Interviewer: The target is peptide deformylase from the PVC group: MKRAVTTYGDPVLRVKAEPVGAITGEIRGLAAEMLDVLRAANGLGLAAQQVGETCAMCIIEVKPEYDVSTRGGPRENPDVTMPMFMINPSIHEATGSVVREEGCLSFPEIFVPITRAEEITVTYRDLDGSNRNVRARGLLARAIQHEVDHLNGVLLVDRMPVVKRISLAGRLKRLRKETAARAKSG

The starting binder is a nanobody, numbered sequentially along its chain: EVQLVESGGGLVQPGGSLRLSCAASGFSIGGSYLIHWVRRAPGKGEELVARIYPKYDDTYYADSVKGRFTISADISKNTAYLQMNSLRVEDTAVYYCARLDETFRDIPDPELGVHWGQGTLVTVSS

A model of the two together, with the target as the first chain:
């Protein structure tokens, strides 16, 4: 694994991503590194800020077996292929409301209820330069909203219920201290 | 081998109580694992009922059971529990105990199928 996932307390997680212009060899190289990091961590998505970069790029990999509402059921998004490389993503036509628990690679061992739209339309540029327009629902829709939040510097702590934030205050403080300690030693 | 064995199901009247147990083996529930109770009512999909992260005693409940059900764990017995109070007819289901990887918690993980028990039937009927 070439890069570590940044954790809560790292200032980069609060930086709003800058739009990507040309899809350069550096962008393609970063995308490949991010995919390796995502897969090594068994994650569903990763934003550039989570590997210390501030460009508007994220990756989604919701495996087909997870793209269901129940075990063995039909896929929610059968026409979407994984992984999705999303450059300059923008969410439109958000409809519905659902509350599900979410985790985040930047918040190890923390799981909180988050309200998301049930369905969204996302527009983005693929790594091949193509413009994409995808209507997503279910876990995929929640994952996309989660990663787009990262690109805007929005974290789980900003979206979790106040009661949960209070109950987790000690663990969040410890995580911030651990993050600061790693930065000093490395 | 990871195993989860549910027990404590049965027939109970509306308003009654029941306590389910999930005995774990092949791993410690005090490690970095989430333990879930999931139910499947006849003709319906799977519904998360509650989960616990025993390491932190961190719990989450579905709105349908909040205030009536309590999930707990005894790490020394390697067992999780679901105390079900004020039972209703709509709580009738097969209840499964499942282990989820600590990283994710949105939908059933495919590993839940490997780390699921046989289930225990709860019937709430007058």
């Amino acid at each position: 694994m070439k890069r570590a996932v940044t954790t809560y307390g790292d200032p980069v997680l609060r930086v709003k991503a800058e739009p990507v212009g040309a899809i350069t060899g550096e962008i393609r190289g970063l995308a490949a590194e991010m995919l390796d990091v995502l897969r090594a961590a068994n994650g569903l998505g990763l934003a550039a800020q989570q590997v210390g970069e501030t460009c508007a790029m994220c990756i989604i990999e919701v495996k087909p077996e997870y793209d269901v509402s129940t075990r063995g059921g039909p896929r929610e998004n059968p026409d979407v292929t994984m992984p999705m490389f999303m450059i300059n993503p923008s969410i439109h036509e958000a409809t519905g409301s659902v509350v599900r628990e979410e985790g985040c690679l930047s918040f190890p061992e923390i799981f909180v209820p988050i309200t998301r739209a049930e369905e969204i339309t996302v527009t983005y540029r693929d790594l091949d330069g193509s413009n994409r327009n995808v209507r997503a629902r279910g876990l995929l829709a929640r994952a996309i909203q989660h990663e787009v939040d990262h690109l805007n510097g929005v974290l789980l702590v900003d979206r979790m219920p106040v009661v949960k934030r209070i109950s987790l205050a000690g663990r969040l403080k410890r995580l911030r201290k651990e993050t600061a300690a790693r930065a000093k030693s490395g | 081998e990871v195993q989860l064995v549910e027990s404590g199901g049965g027939l109970v009247q509306p308003g009654g109580s029941l306590r389910l147990s999930c005995a774990a083996s092949g791993f410690s529930i005090g490690g970095s694992y989430l333990i879930h109770w999931v139910r499947r009512a006849p003709g319906k999909g799977e519904e998360l009922v509650a989960r616990i992260y025993p390491k932190y005693d961190d719990t989450y409940y579905a709105d349908s059971v909040k205030g009536r059900f309590t999930i707990s764990a005894d790490i020394s017995k390697n067992t999780a529990y679901l105390q079900m109070n004020s039972l209703r007819v709509e709580d009738t289901a097969v209840y499964y105990c499942a282990r989820l990887d600590e990283t994710f918690r949105d939908i059933p993980d495919p590993e839940l199928g490997v780390h699921w028990g046989q289930g225990t039937l709860v019937t709430v009927s007058s």

Designer: Every structure and effect here is a prediction, with no binding measurements behind it.

Interviewer: What does Tyr53Lys/Pro110Arg do to the binder?

Designer: Tyr53 in CDR2 hydrogen-bonds to target Glu109 and rests against it and Phe111, while Pro110 in CDR3 has no stable partner. The mutant ranks far lower, so the start remains the incumbent. No reliable pose emerges. Losing the tyrosine's contacts may be responsible, but the mutations are not separated.

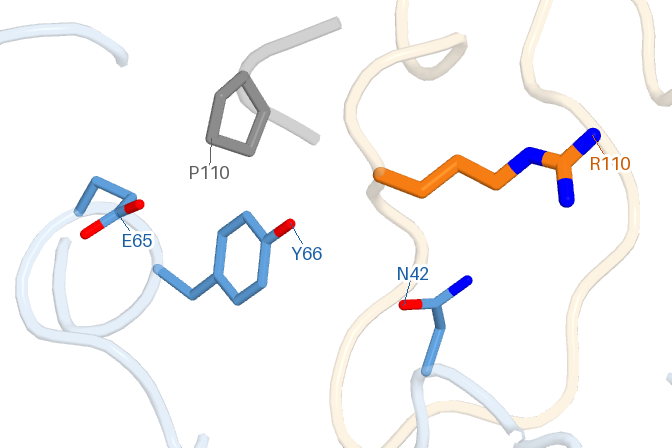
Pro110Arg overlaid on the incumbent's pose near target Asn42, Glu65 and Tyr66, with the old side chain gray, the new orange and target residues blue. Each close-up shows one of several predicted models, with close polar atoms joined by dashes; the text follows the consensus of the predictions, so the two can differ.

Interviewer: And Tyr56Asp?

Designer: This CDR2 tyrosine hydrogen-bonds to target Glu109 and lies against it and Arg171. Predicted affinity falls sharply, and the binder cannot be placed with confidence. Aspartate removes the ring and probably brings a repelling charge toward Glu109.

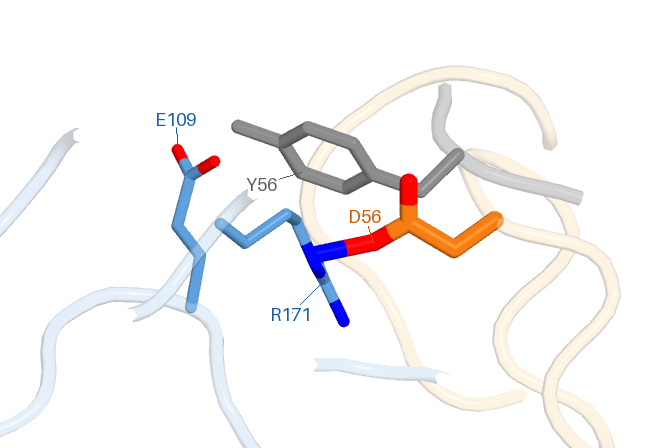
Tyr56Asp with target Glu109 and Arg171.

Interviewer: How about Tyr53Asp/Glu102Leu?

Designer: Binder Tyr53 engages target Glu109 and Phe111, and binder Glu102, in CDR3, grazes that phenylalanine. The pair comes out far behind in the prediction, without a dependable pose. Both mutants lacking Tyr53 fare badly, which suggests it matters, though neither changes it alone.

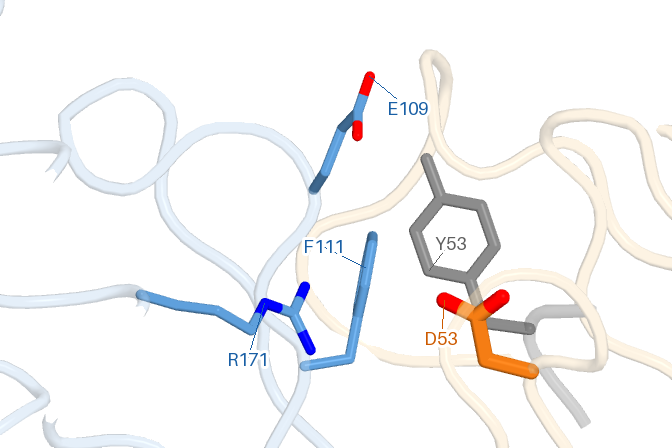
Tyr53Asp with target Glu109, Phe111 and Arg171.

Interviewer: What happens with Pro108Met?

Designer: This CDR3 proline has no consistent target contact. The mutation is predicted to be neutral and is not kept. Methionine reaches target Phe111, while binder Arg105 and Asp106 gain hydrogen bonds to the backbones of target Cys104 and Leu105, respectively. Why these additions bring no benefit is unclear.

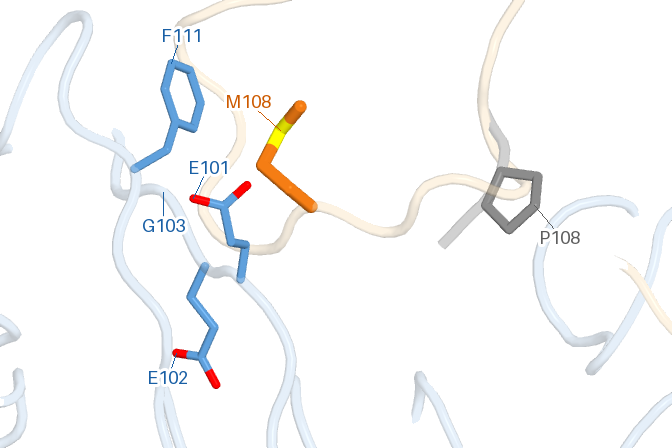
Pro108Met near target Glu101 and Phe111, with the old binder overlaid on the new pose.

Interviewer: And Glu111Val?

Designer: Binder Glu111, also in CDR3, lacks a regular partner. Predicted affinity rises, making this mutant the incumbent. Valine only brushes target Ser69 and Arg71. Binder Glu46 gains a hydrogen bond to target Thr70, and binder Pro108 meets target Glu102, although binder Ser32 loses its bond to target Glu109. The benefit may come indirectly, from a resettled interface.

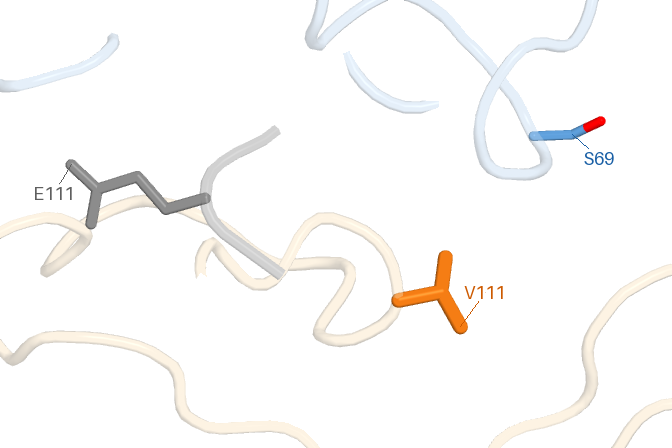
Glu111Val near target Ser69, with the old binder overlaid on the new pose.

Interviewer: What about Phe104Tyr/Pro108Glu?

Designer: In the incumbent's CDR3, Phe104 leans on target Tyr66, and Pro108 on target Glu101 and Glu102. The mutant is far inferior by the score. Tyr104 finds no lasting contact, and Glu108 sits against target Glu101. Repulsion between acids is plausible, but the added hydroxyl could also contribute.

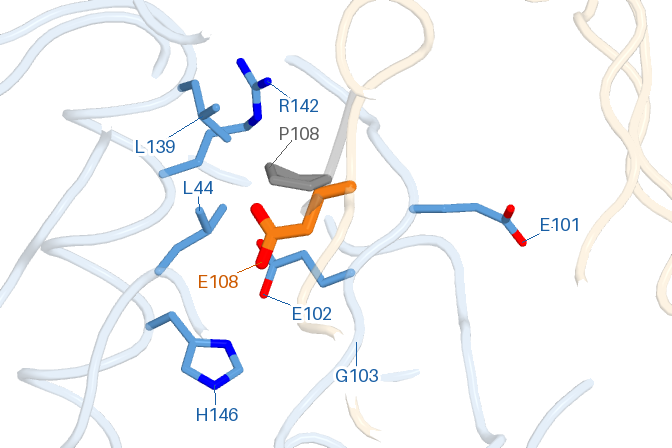
Pro108Glu with target Glu101, Glu102 and Arg142.

Interviewer: How does Ile107Leu fare?

Designer: Ile107 in CDR3 touches target Leu139. The mutant ranks about level, so isoleucine stays. Leucine keeps that contact and adds target Leu44, Glu102 and Ala143. This largely nonpolar patch seems to accept either shape.

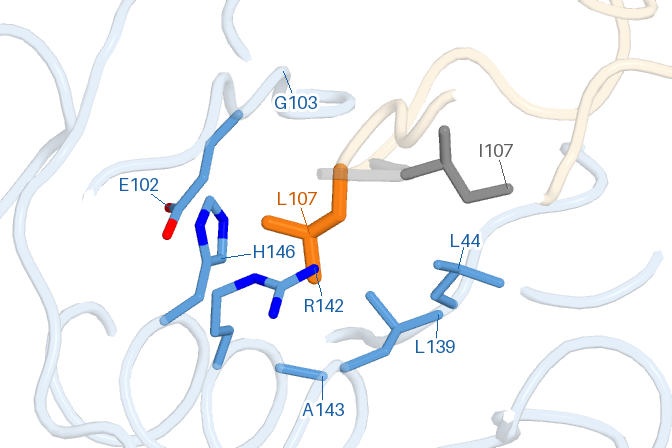
Ile107Leu with target Leu44, Glu102, Leu139 and Ala143.

Interviewer: And Asp58Trp/Ile107Met?

Designer: Asp58 in CDR2 forms salt bridges with target Lys164 and Arg171, and binder Ile107 meets target Leu139. The pair is predicted to be strongly deleterious and gives no trustworthy pose. Replacing a well-paired acid with a bulky ring is a likely cause, though this mutant cannot apportion blame.

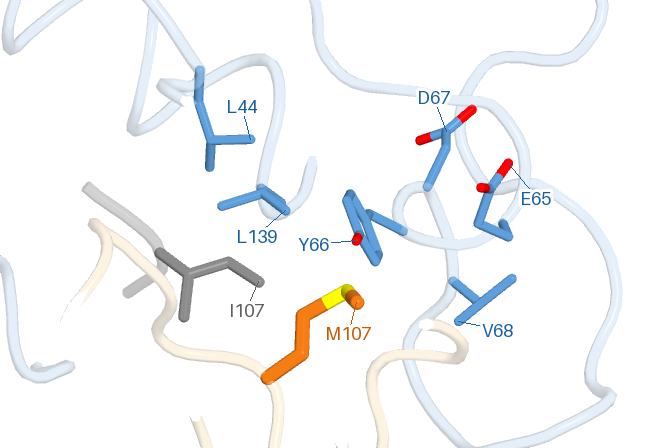
Ile107Met overlaid on the incumbent's pose near target Leu44, Tyr66 and Leu139.

Interviewer: What does Leu112Asn do?

Designer: Leu112 in CDR3 rests on target Tyr66. Predicted affinity is essentially unchanged, and leucine stays. Asparagine preserves the contact and hydrogen-bonds to that tyrosine's backbone, perhaps just repaying the cost of taking an amide out of water.

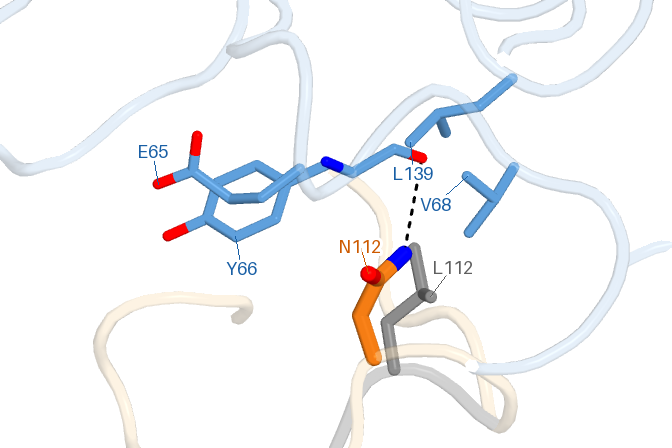
Leu112Asn with target Glu65, Tyr66 and Val68.

Interviewer: What about Ser32Asp/Arg51Glu?

Designer: Ser32 in CDR1 skims target Glu109. Arg51 in CDR2 forms a salt bridge with target Glu101 and hydrogen-bonds to the backbone of target Phe111, though it lies near the target's positive Lys164. The mutant ranks far lower, and its placement is uncertain. Each new carboxylate would face a target glutamate, so either could cause repulsion.

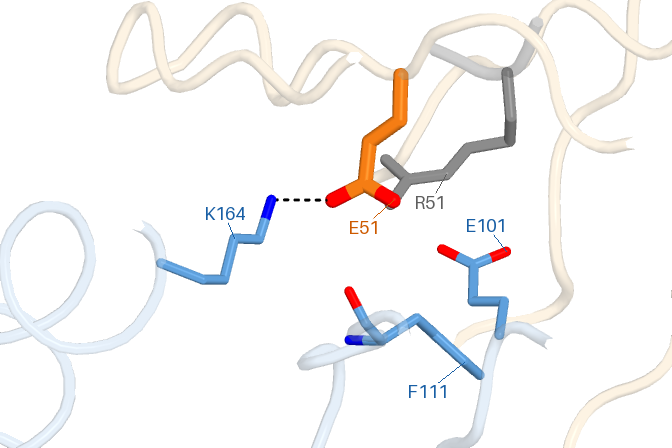
Arg51Glu with target Glu101, Phe111 and Lys164.

Interviewer: And Asp106Trp?

Designer: Asp106 in CDR3 hydrogen-bonds to the backbones of target Leu44 and Leu105, close to the like charge of target Glu147. The prediction is roughly a tie, so aspartate remains. Tryptophan fits against target Leu44, Ala143 and His146, with a hydrogen bond to His146 and a backbone one to target Gly103. One set of interactions apparently substitutes for the other.

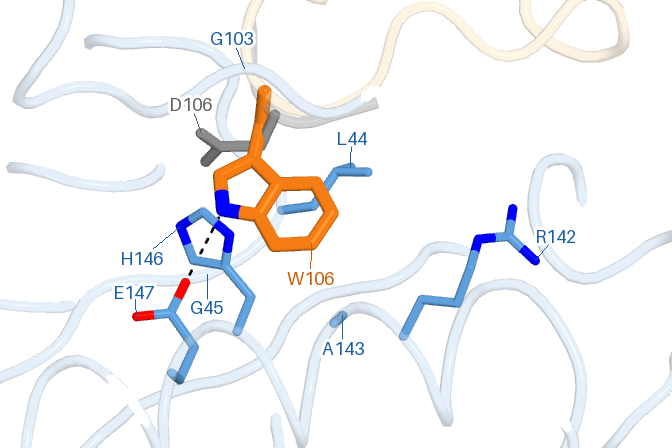
Asp106Trp with target Leu44, Gly103, Ala143 and His146.

Interviewer: How does Leu112His compare?

Designer: Again the binder's leucine starts against target Tyr66. The mutation is predicted to be neutral and is not adopted. Histidine holds that contact and bonds to the tyrosine's backbone, as asparagine does, suggesting a tolerant position.

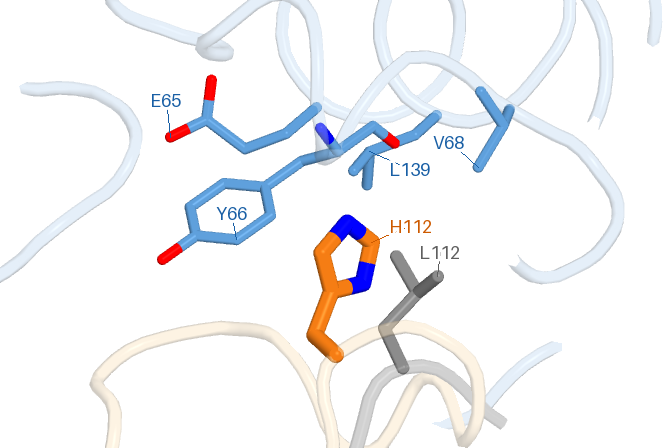
Leu112His with target Glu65, Tyr66 and Val68.

Interviewer: What happens with Arg51Ile?

Designer: This replaces the binder arginine that engages target Glu101 and the Phe111 backbone. Predicted affinity falls steeply. Isoleucine still touches Glu101 but cannot pair with its charge, and binder Asp58 loses its bridge to target Lys164. The arginine probably steadies a wider polar network.

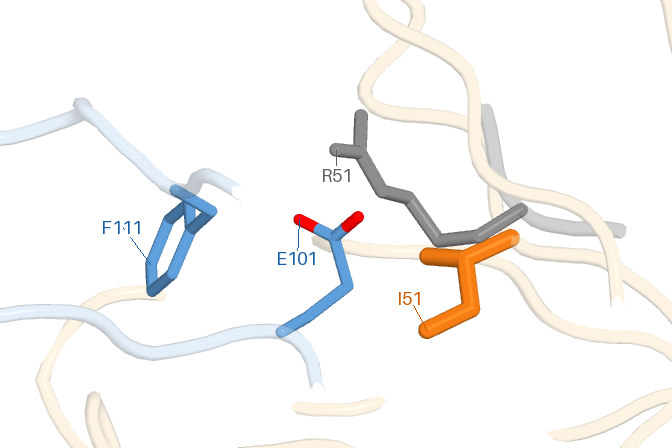
Arg51Ile with target Glu101 and Phe111.

Interviewer: And Pro108Tyr?

Designer: Binder Pro108 lies against target Glu101 and Glu102. The mutant comes out about even, so proline stays. Tyrosine contacts target Glu101 and Phe111. Together with methionine, it suggests there is room for larger uncharged side chains but little reward.

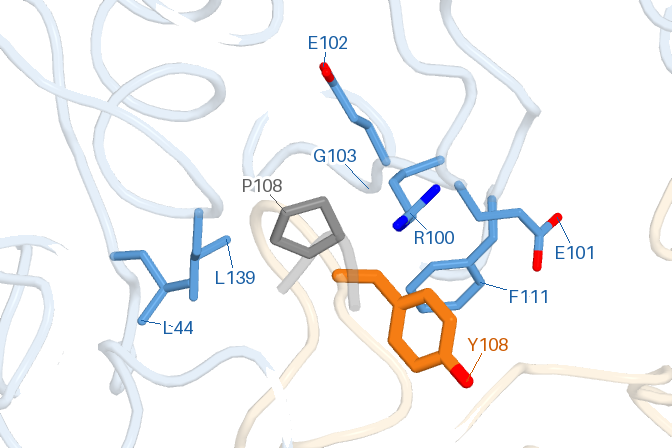
Pro108Tyr with target Glu101, Glu102 and Phe111.

Interviewer: What about Glu102Ala/Ile107Met?

Designer: In the incumbent, binder Glu102 presses against another acid, target Glu109, while binder Ile107 touches target Leu139. The pair comes out far ahead in the prediction and becomes the incumbent. Ala102 sits on target Phe111, and Met107 extends across target Leu44, Glu102, Leu139, Ala143 and His146. Relieved repulsion and a flexible nonpolar chain filling the patch could both help. Neither mutation is isolated: leucine makes similar contacts at 107 without a gain, and methionine also appears in the low-ranking pair with Asp58Trp.

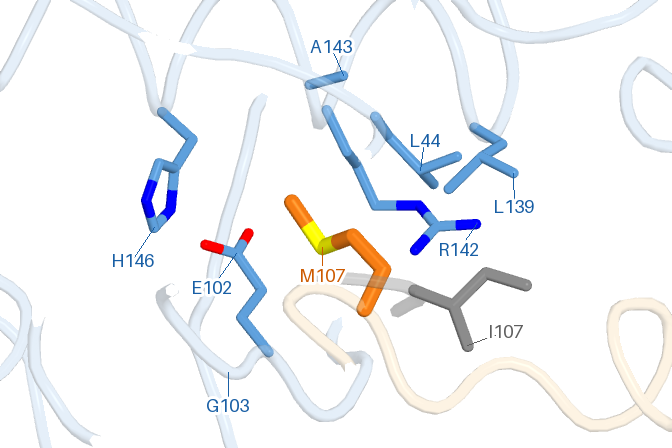
Ile107Met with target Leu44, Glu102, Leu139, Ala143 and His146.

Interviewer: How does Arg51Leu fare?

Designer: Binder Arg51 still pairs with target Glu101. The mutant is markedly inferior by the score. Leucine touches that glutamate without a salt bridge, and binder Asp58 switches from target Lys164 to Arg171. As with isoleucine, nonpolar contact seems a poor substitute for complementary charge.

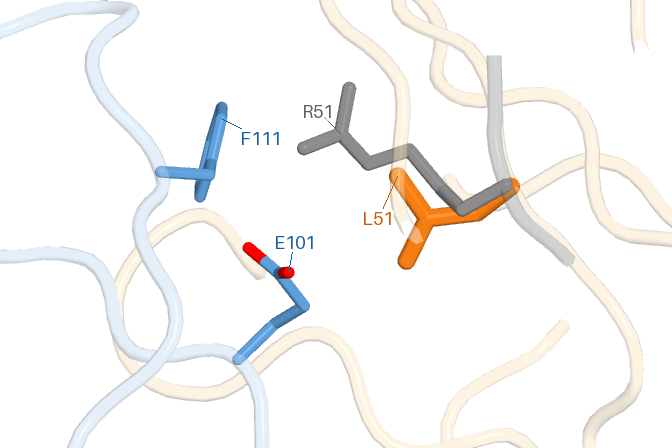
Arg51Leu with target Glu101 and Phe111.

Interviewer: And Gly113Ala?

Designer: Gly113 in CDR3 makes no persistent target contact. The mutation is predicted to be beneficial and is kept. Alanine has no partner either, but binder Ser32 regains its hydrogen bond to target Glu109, and binder Val111 shifts from target Arg71 to Thr70. These contacts do not clearly explain the gain; alanine may restrict the loop's flexibility.

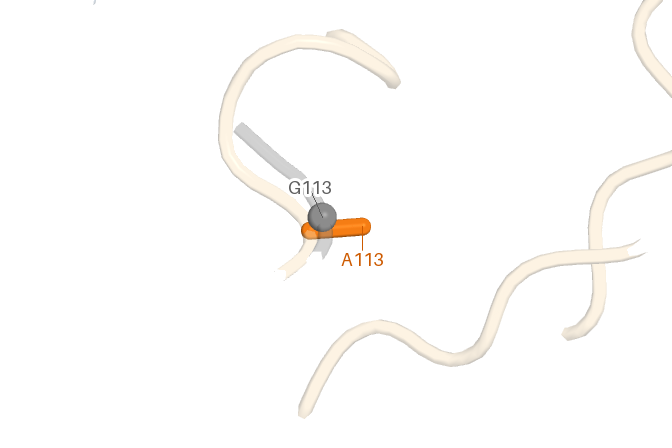
Gly113Ala, with no target residue close enough to draw.

Interviewer: Which design ranks highest overall?

Designer: The one carrying Glu102Ala/Ile107Met/Glu111Val/Gly113Ala, far ahead of the start in the prediction: EVQLVESGGGLVQPGGSLRLSCAASGFSIGGSYLIHWVRRAPGKGEELVARIYPKYDDTYYADSVKGRFTISADISKNTAYLQMNSLRVEDTAVYYCARLDATFRDMPDPVLAVHWGQGTLVTVSS

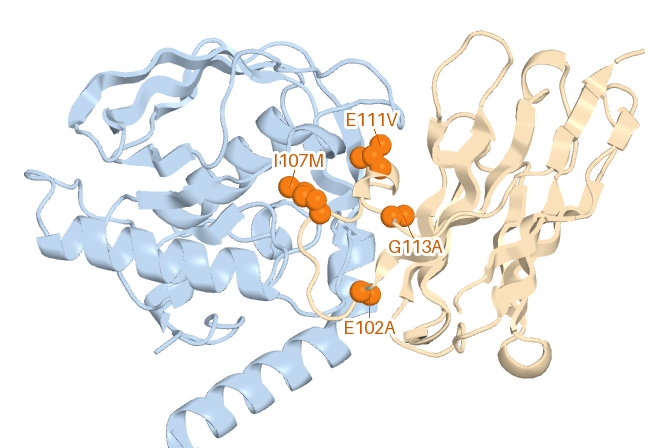
The final complex, with the target pale blue, the binder pale orange and side chains that differ from the start as orange spheres.

Interviewer: What does this target want from a binder?

Designer: In CDR2, the predictions favor complementary charges and aromatic rings: Arg51 against target Glu101, Asp58 against target Lys164, Tyr53 on target Glu109 and Phe111, and Tyr56 on target Arg171. Single mutations support Arg51 and Tyr56; the case for the others rests on paired mutations.

In CDR3, they favor small Ala102 on target Phe111 together with Met107 in the target's Leu44 and Leu139 patch, plus valine at 111 and alanine at 113. Binder positions 106, 108 and 112 tolerate some alternatives, but new contacts there bring no predicted gain. The predictions argue against stripping CDR2 of its rings or salt bridges, and against placing acidic side chains beside target Glu101 or Glu109.